The starting design was an 84-residue minibinder that laid helices 1 and 3 across the strands and neighbouring loops of its target, an unannotated protein from Actinomycetota (possibly a single domain of it).

Target sequence: MPGWRPLFVTDDEGTAGTLGDVASLRLFARAREIAGTGAADVPGATVDEVVAEAVRRFGPDFAELLASCRIWLNGEAVSGSTAVTDKDEVAVLPPVSGGCR

Starting binder sequence: DDIKFATKVFRKARRLMRRHPAPRRIRRLFRRAQRLYNRAIRLHRLVRADPGDKRLRKMLRNAIDKLLAILVPVIEWFMAHHHQ

Predicted starting complex, target first:
């Protein structure tokens, strides 16, 4: 994980004073299949930012799947504005197929 | 690793089941989750003993996926009807 390094900080987001904010993303079931991996390190300071970056990385099929997934932080349901650190796990949990059985 | 995450979620569900009453539907889901968890633990031991066996790793992954898919509605039911 990138720790302390001088990085350019742009005014458009002023976010980069802490560019080392990278969350562990865990992907299960269909989410893993679409992403091609069960784990990734994804930048973002909040759950929403982590999810947005995952969508950019894994594509529109991943974005569409997310509408039916639960997003948990460290095993707990959270809001998208919840802060995320490099010690946190963001899990993408597809639901049980309730509609067909 | 995925088994550690699944164990954390399973333990949360088990704690909720022990502390609060739940309808028959939720009790059945949790009983199924218990069996899947036991299977996942057995598969994890087999994978550790034979790390090159791709079939065993796939079986473990599938067991974990199914387990988590059941645990989510169990925990969500408790969150909607009880606080922890």
């Amino acid at each position: 994980m990138p720790g302390w390094r001088p990085l350019f900080v742009t005014d458009d987001e002023g976010t980069a004073g802490t560019l080392g904010d990278v969350a562990s993303l865990r992907l299960f079931a269909r989410a893993r299949e679409i992403a091609g991996t069960g784990a990734a390190d994804v930048p973002g300071a909040t759950v929403d930012e982590v999810v947005a970056e995952a969508v950019r990385r894994f594509g529109p099929d991943f974005a569409e799947l997310l509408a039916s997934c639960r997003i948990w932080l460290n095993g707990e349901a959270v809001s998208g504005s919840t802060a995320v650190t490099d010690k946190d796990e963001v899990a993408v949990l597809p639901p049980v197929s309730g509609g067909c059985r | 690793d995925d088994i550690k995450f699944a164990t954390k979620v399973f333990r949360k569900a088990r704690r909720l089941m022990r502390r609060h009453p739940a309808p028959r539907r939720i009790r059945r889901l949790f009983r199924r989750a218990q069996r899947l968890y036991n299977r996942a633990i057995r598969l994890h031991r087999l994978v550790r003993a034979d790390p090159g066996d791709k079939r065993l790793r796939k079986m473990l992954r599938n067991a974990i996926d199914k387990l988590l898919a059941i645990l989510v509605p169990v925990i969500e039911w408790f969150m909607a009807h009880h606080h922890q």

All structures and outcomes here were computed, and none was measured in an experiment.

On binder helix 1, D2 formed a salt bridge with target R26 and touched F28, F5 lay against target R26, F28 and A91, and V9 met target W72. On helix 3, I64, L68, V72 and I75 covered the target's hydrophobic F28, L93 and W72, while A69 met target V96. Binder D65 and E76 paired with target R32 and R70, respectively, and binder R61 also lay against R32. Each mutant was made from, and compared with, the best binder so far, called the parent sequence.

The first mutant carried D2K, and predicted affinity decreased. The aspartate's salt bridge with target R26 was lost, and the lysine, although it touched target F28 and G38, brought a positive charge near R32. Binder F5 also lost target R26, and binder I64 lost target F28. A cation probably suited this arginine-rich edge poorly.

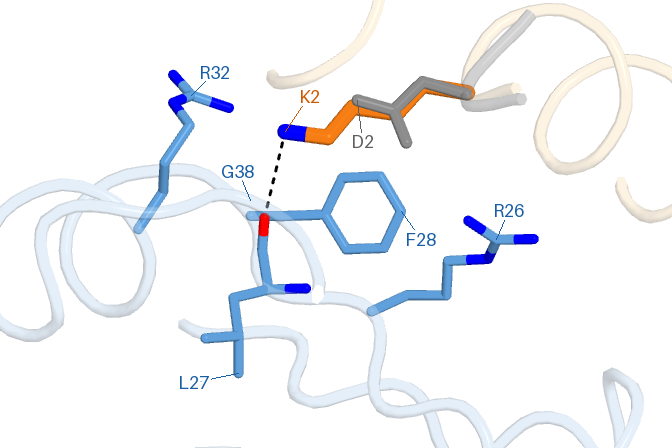
D2K near target R26, F28, R32 and G38, with the old side chain in gray, the new in orange and target residues in blue. Here and below, any dashes link polar atoms that lie close in one sampled model; the text follows the consensus of the predictions, so the two can differ.

K12R, further along helix 1, left predicted affinity about the same. The lysine had only grazed target G75 and E76, whereas arginine hydrogen-bonded to the G75 backbone and rested against E76. These added loop contacts brought no clear benefit, and lysine stayed.

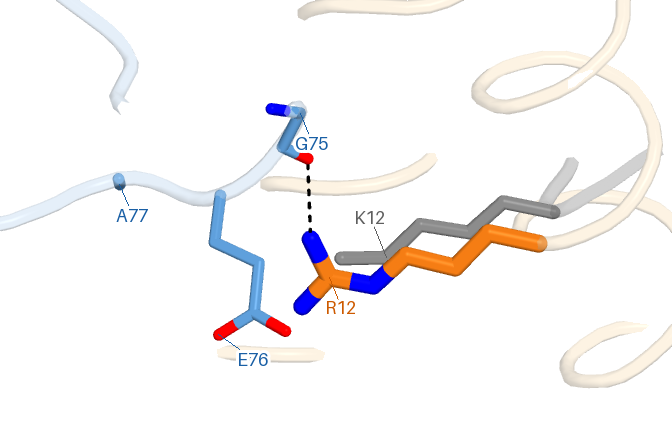
K12R beside target G75, E76 and A77.

With R61Q on helix 3, the modelled interface was about as good as before. Glutamine still lay against target R32 and removed the pairing of two positive charges. Relieving that repulsion was apparently not enough to matter, so the change was not kept.

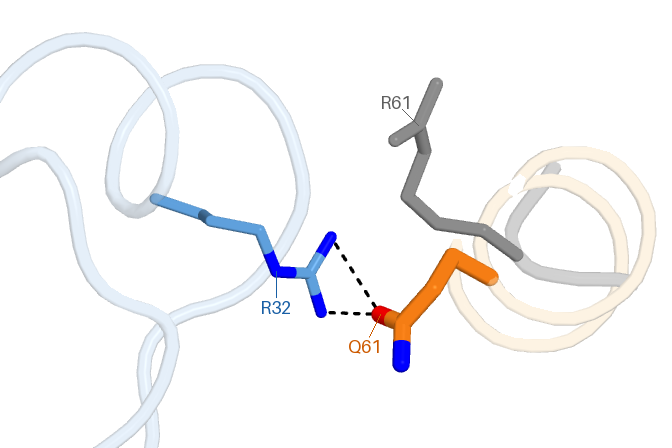
R61Q beside target R32.

F5Y made no appreciable difference to predicted binding. Tyrosine met the same target residues as phenylalanine, R26, F28 and A91, suggesting that its hydroxyl was tolerated but found little to do. The parent sequence stood.

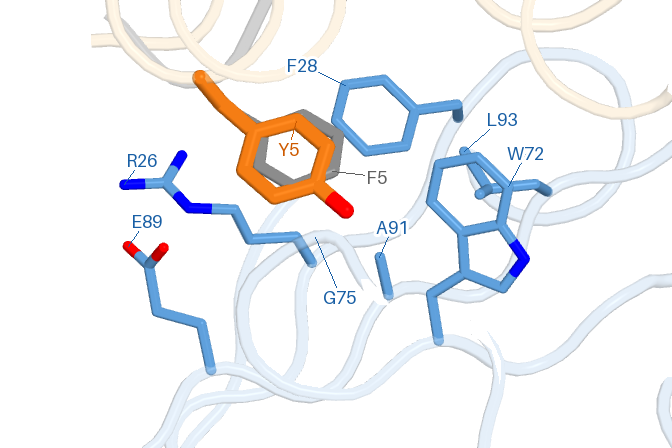
F5Y among target residues including R26, F28 and A91.

D65I produced a large predicted loss. From helix 3, the aspartate had touched target A29, hydrogen-bonded to its backbone and formed a salt bridge with R32. An isoleucine side chain can make neither polar interaction, which was the likely cause, but the mutant could not be placed reliably on the target, leaving its contacts unknown.

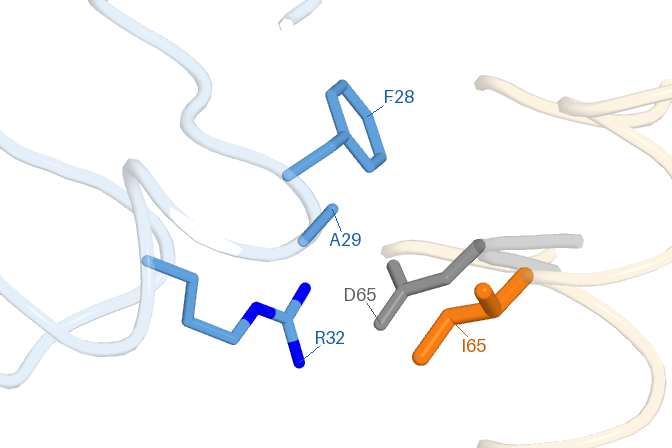
D65I with target F28, A29 and R32.

The next mutant combined D1S and R61E, and predicted affinity increased. At the binder's N-terminus, serine only brushed target R26, as aspartate had. Glutamate at 61 stayed against target R32 and replaced repulsion with a salt bridge. That was a plausible source of the gain, although neither change was tested alone. Both entered the parent sequence.

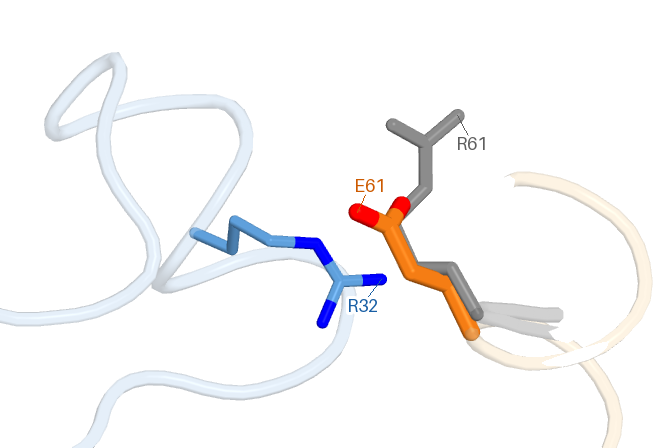
R61E beside target R32.

I75D, on helix 3, was predicted to boost binding and was carried forward. Both isoleucine and aspartate rested against target W72, so the contacts did not explain why a small, charged side chain fared better than a hydrophobic one.

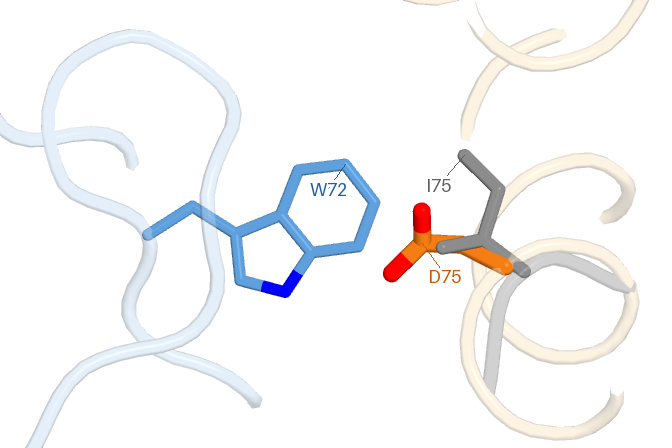
I75D beside target W72.

With F5L, the modelled interface improved. Phenylalanine had by now been touching target R26, F28, G75 and A91, and leucine kept only F28. Elsewhere, binder K8 gained a hydrogen bond to the backbone of target N74, and binder V9 reached target G75. The smaller side chain may have let helix 1 settle against this loop, although binder D75 eased away from target W72 and binder K58 approached the like-charged target R32. The parent sequence now held D1S, F5L, R61E and I75D.

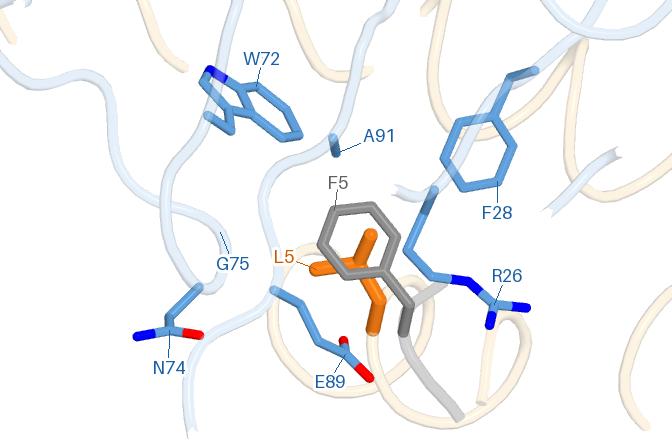
F5L among target residues including R26, F28, N74, G75 and A91.

L68A was expected to reduce affinity sharply. From helix 3, leucine had spanned target F28 and L93. Alanine reached only F28, and binder D65 lost its own contact with that ring. Shortening the side chain probably left a gap in the hydrophobic centre of the interface, and leucine was retained.

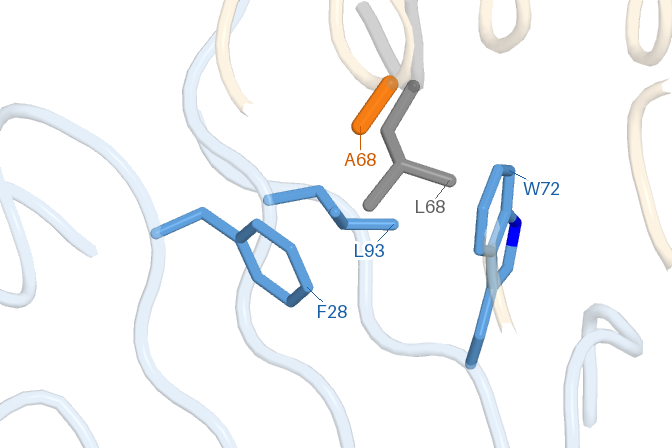
L68A with target F28, W72 and L93.

Predicted affinity held roughly steady with D75F. Phenylalanine lay against target W72, which the aspartate now scarcely reached, while binder K12 lost the packing it had acquired against target E76. The two effects may have offset each other, and aspartate remained in the parent sequence.

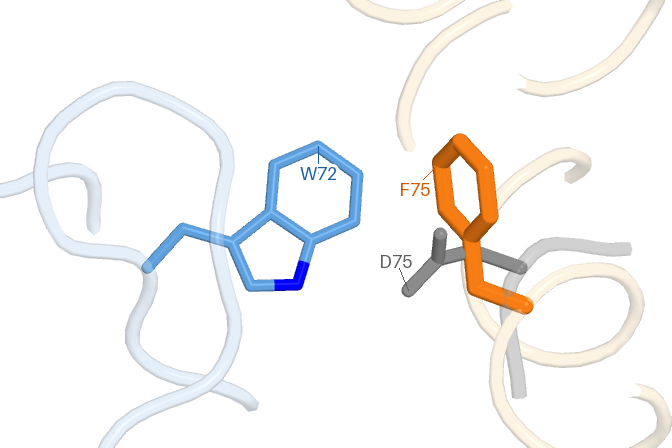
D75F beside target W72.

V72T was predicted to diminish binding and was set aside. The binder's valine had nestled against target W72 and L93, but threonine left both and touched target R70. Since the two side chains are nearly the same size, the likely problem was a hydroxyl replacing a methyl group on a nonpolar patch.

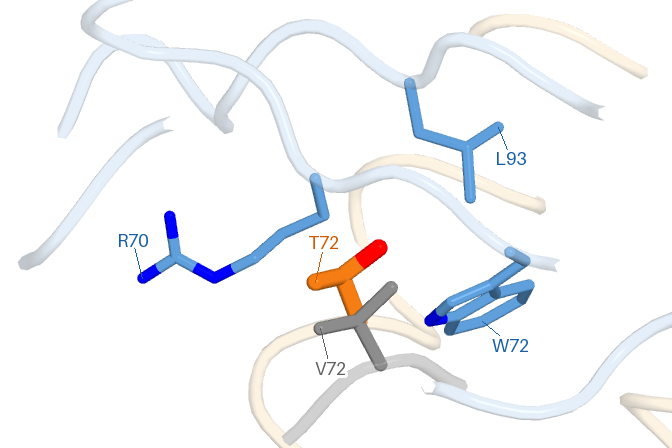
V72T with target R70, W72 and L93.

When D2M and I64Q were made together, the modelled interface deteriorated markedly. Methionine touched target R26, F28 and G38 but could not replace the salt bridge to R26. Glutamine at 64 found no stable partner, whereas isoleucine had leaned on target F28. Binder D75 regained target W72, and binder K12 lost its packing against target E76. Either change could have driven the result, and neither was kept.

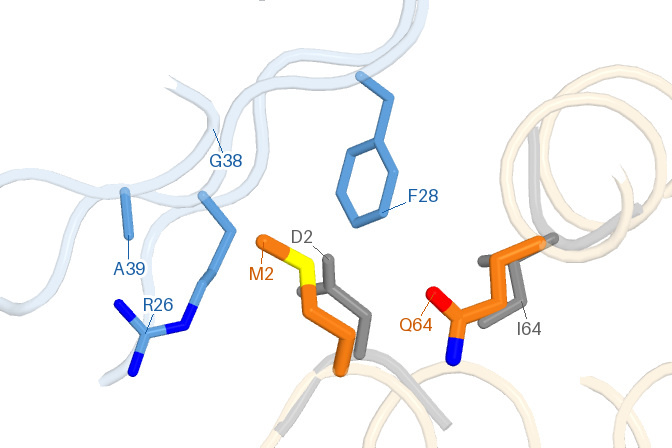
D2M and I64Q with target R26, F28, G38 and A39.

E61L was essentially neutral for predicted binding. Leucine lay along target R32 without the glutamate's salt bridge, and binder K58 no longer sat near that arginine. The bridge therefore seemed dispensable, perhaps because packing and reduced repulsion made up for it. The parent sequence kept glutamate.

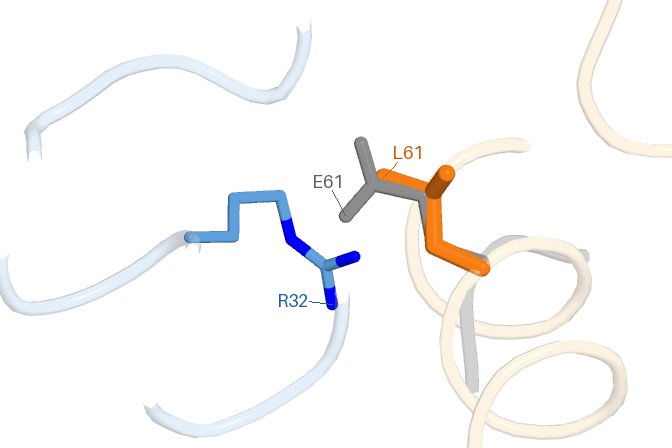
E61L beside target R32.

Pairing D2E with L5Y decreased predicted affinity substantially. Glutamate preserved the charge at position 2 and the contact with target F28, yet lost the salt bridge to R26, hinting that length mattered too. Tyrosine added target N74, G75 and A91 to leucine's contact with F28, while binder V9 lost target G75 and binder D75 regained target W72. The ring may have displaced helix 1 from the loop, but the two effects could not be separated. Both changes were dropped.

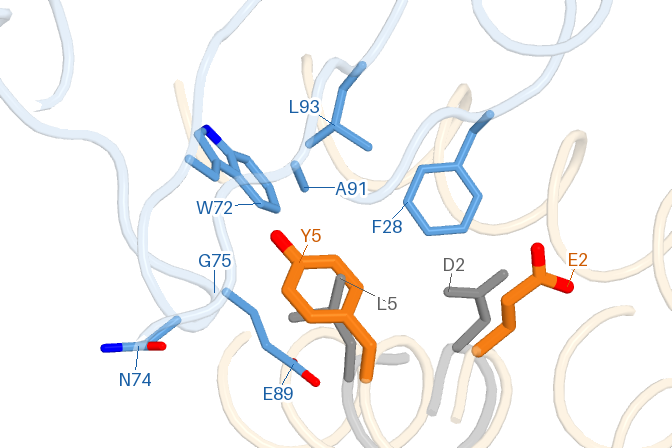
L5Y and D2E with target residues including F28, N74, G75 and A91.

For K12H with V72Y, the outcome was a large predicted loss. Histidine only skimmed target E76, with which lysine had formed a salt bridge. Tyrosine, like threonine before it, touched target R70 in place of W72 and L93, perhaps being too bulky for the valine's site. Binder K8 gained packing against target N74, and binder D65 lost target F28. The cost could not be assigned to one change, and the pair was discarded.

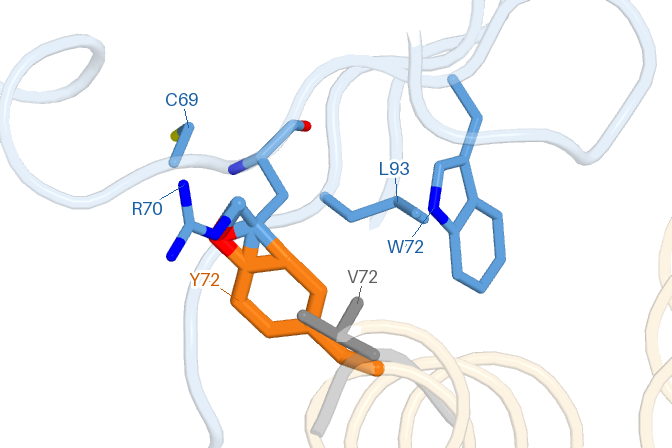
V72Y with target C69, R70, W72 and L93, with the old binder laid onto the new pose.

K12E was expected to reduce affinity greatly. Lysine had packed and paired with target E76, whereas glutamate made no lasting contact with the target, probably because the two carboxylates repelled each other. Together with the earlier tolerance of arginine, this suggested a preference for positive charge here. Lysine was kept.

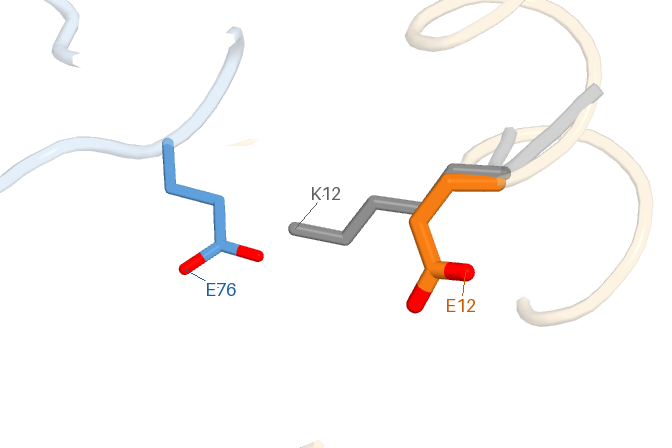
K12E beside target E76.

The mutant carrying E61D and L71G was predicted to diminish binding severely. The shorter aspartate hardly reached target R32 and lost the salt bridge, while glycine gave up leucine's faint contact with target W72. Packing of binder V9 and K12 against target G75 and E76 also disappeared, although binder D75 regained target W72 and binder K58 left target R32. Since E61L had lost the same bridge without harm, destabilization of helix 3 by glycine was a reasonable suspicion, but L71G was never tested alone.

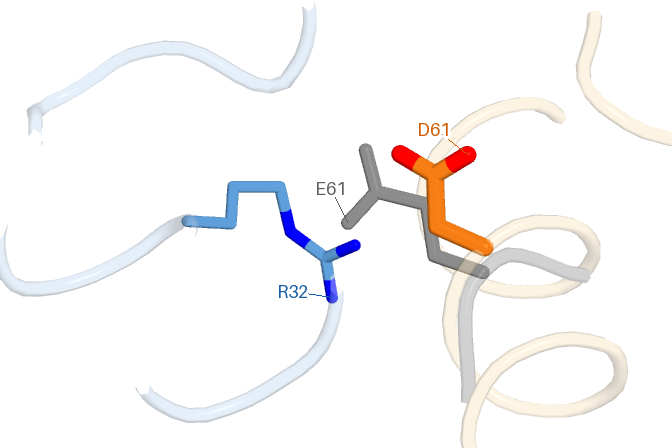
E61D beside target R32.

The best design overall carried D1S, F5L, R61E and I75D. Its interface was modelled with confidence, and it showed a large predicted gain over the starting design.

Final binder sequence: SDIKLATKVFRKARRLMRRHPAPRRIRRLFRRAQRLYNRAIRLHRLVRADPGDKRLRKMLENAIDKLLAILVPVDEWFMAHHHQ

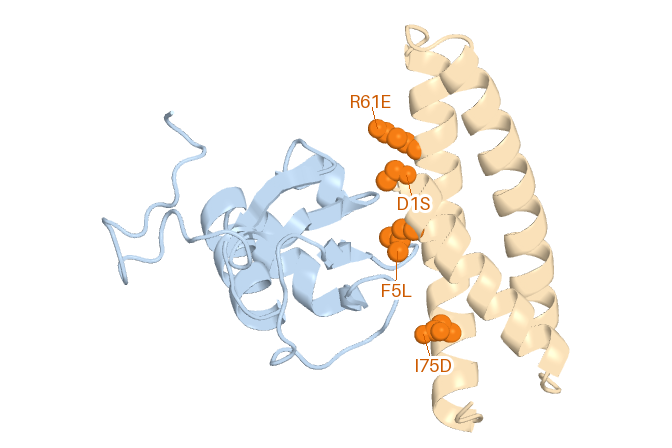
The whole final complex, with the target in pale blue, the binder in pale orange and side chains that differ from the start as orange spheres.

The predictions favored a binder that covered target F28, L93 and W72 with aliphatic side chains. Binder L68 and V72 had the clearest support, with V9 and I64 alongside, and leucine was preferred to phenylalanine at position 5. Around that centre they favored complementary charges: aspartate at 2 for target R26, aspartate at 65 for target R32 and the A29 backbone, and a positive residue at 12 for target E76. The links from binder K8 to target N74 and from binder E76 to target R70 were present but untested. Binder positions 61 and 75 were more permissive, ending as acids but accepting leucine and phenylalanine, respectively. The predictions argued against reversing the charge at 2 or 12, making 65 hydrophobic, shrinking 68, putting a polar group at 72 and, less certainly, placing glycine within helix 3.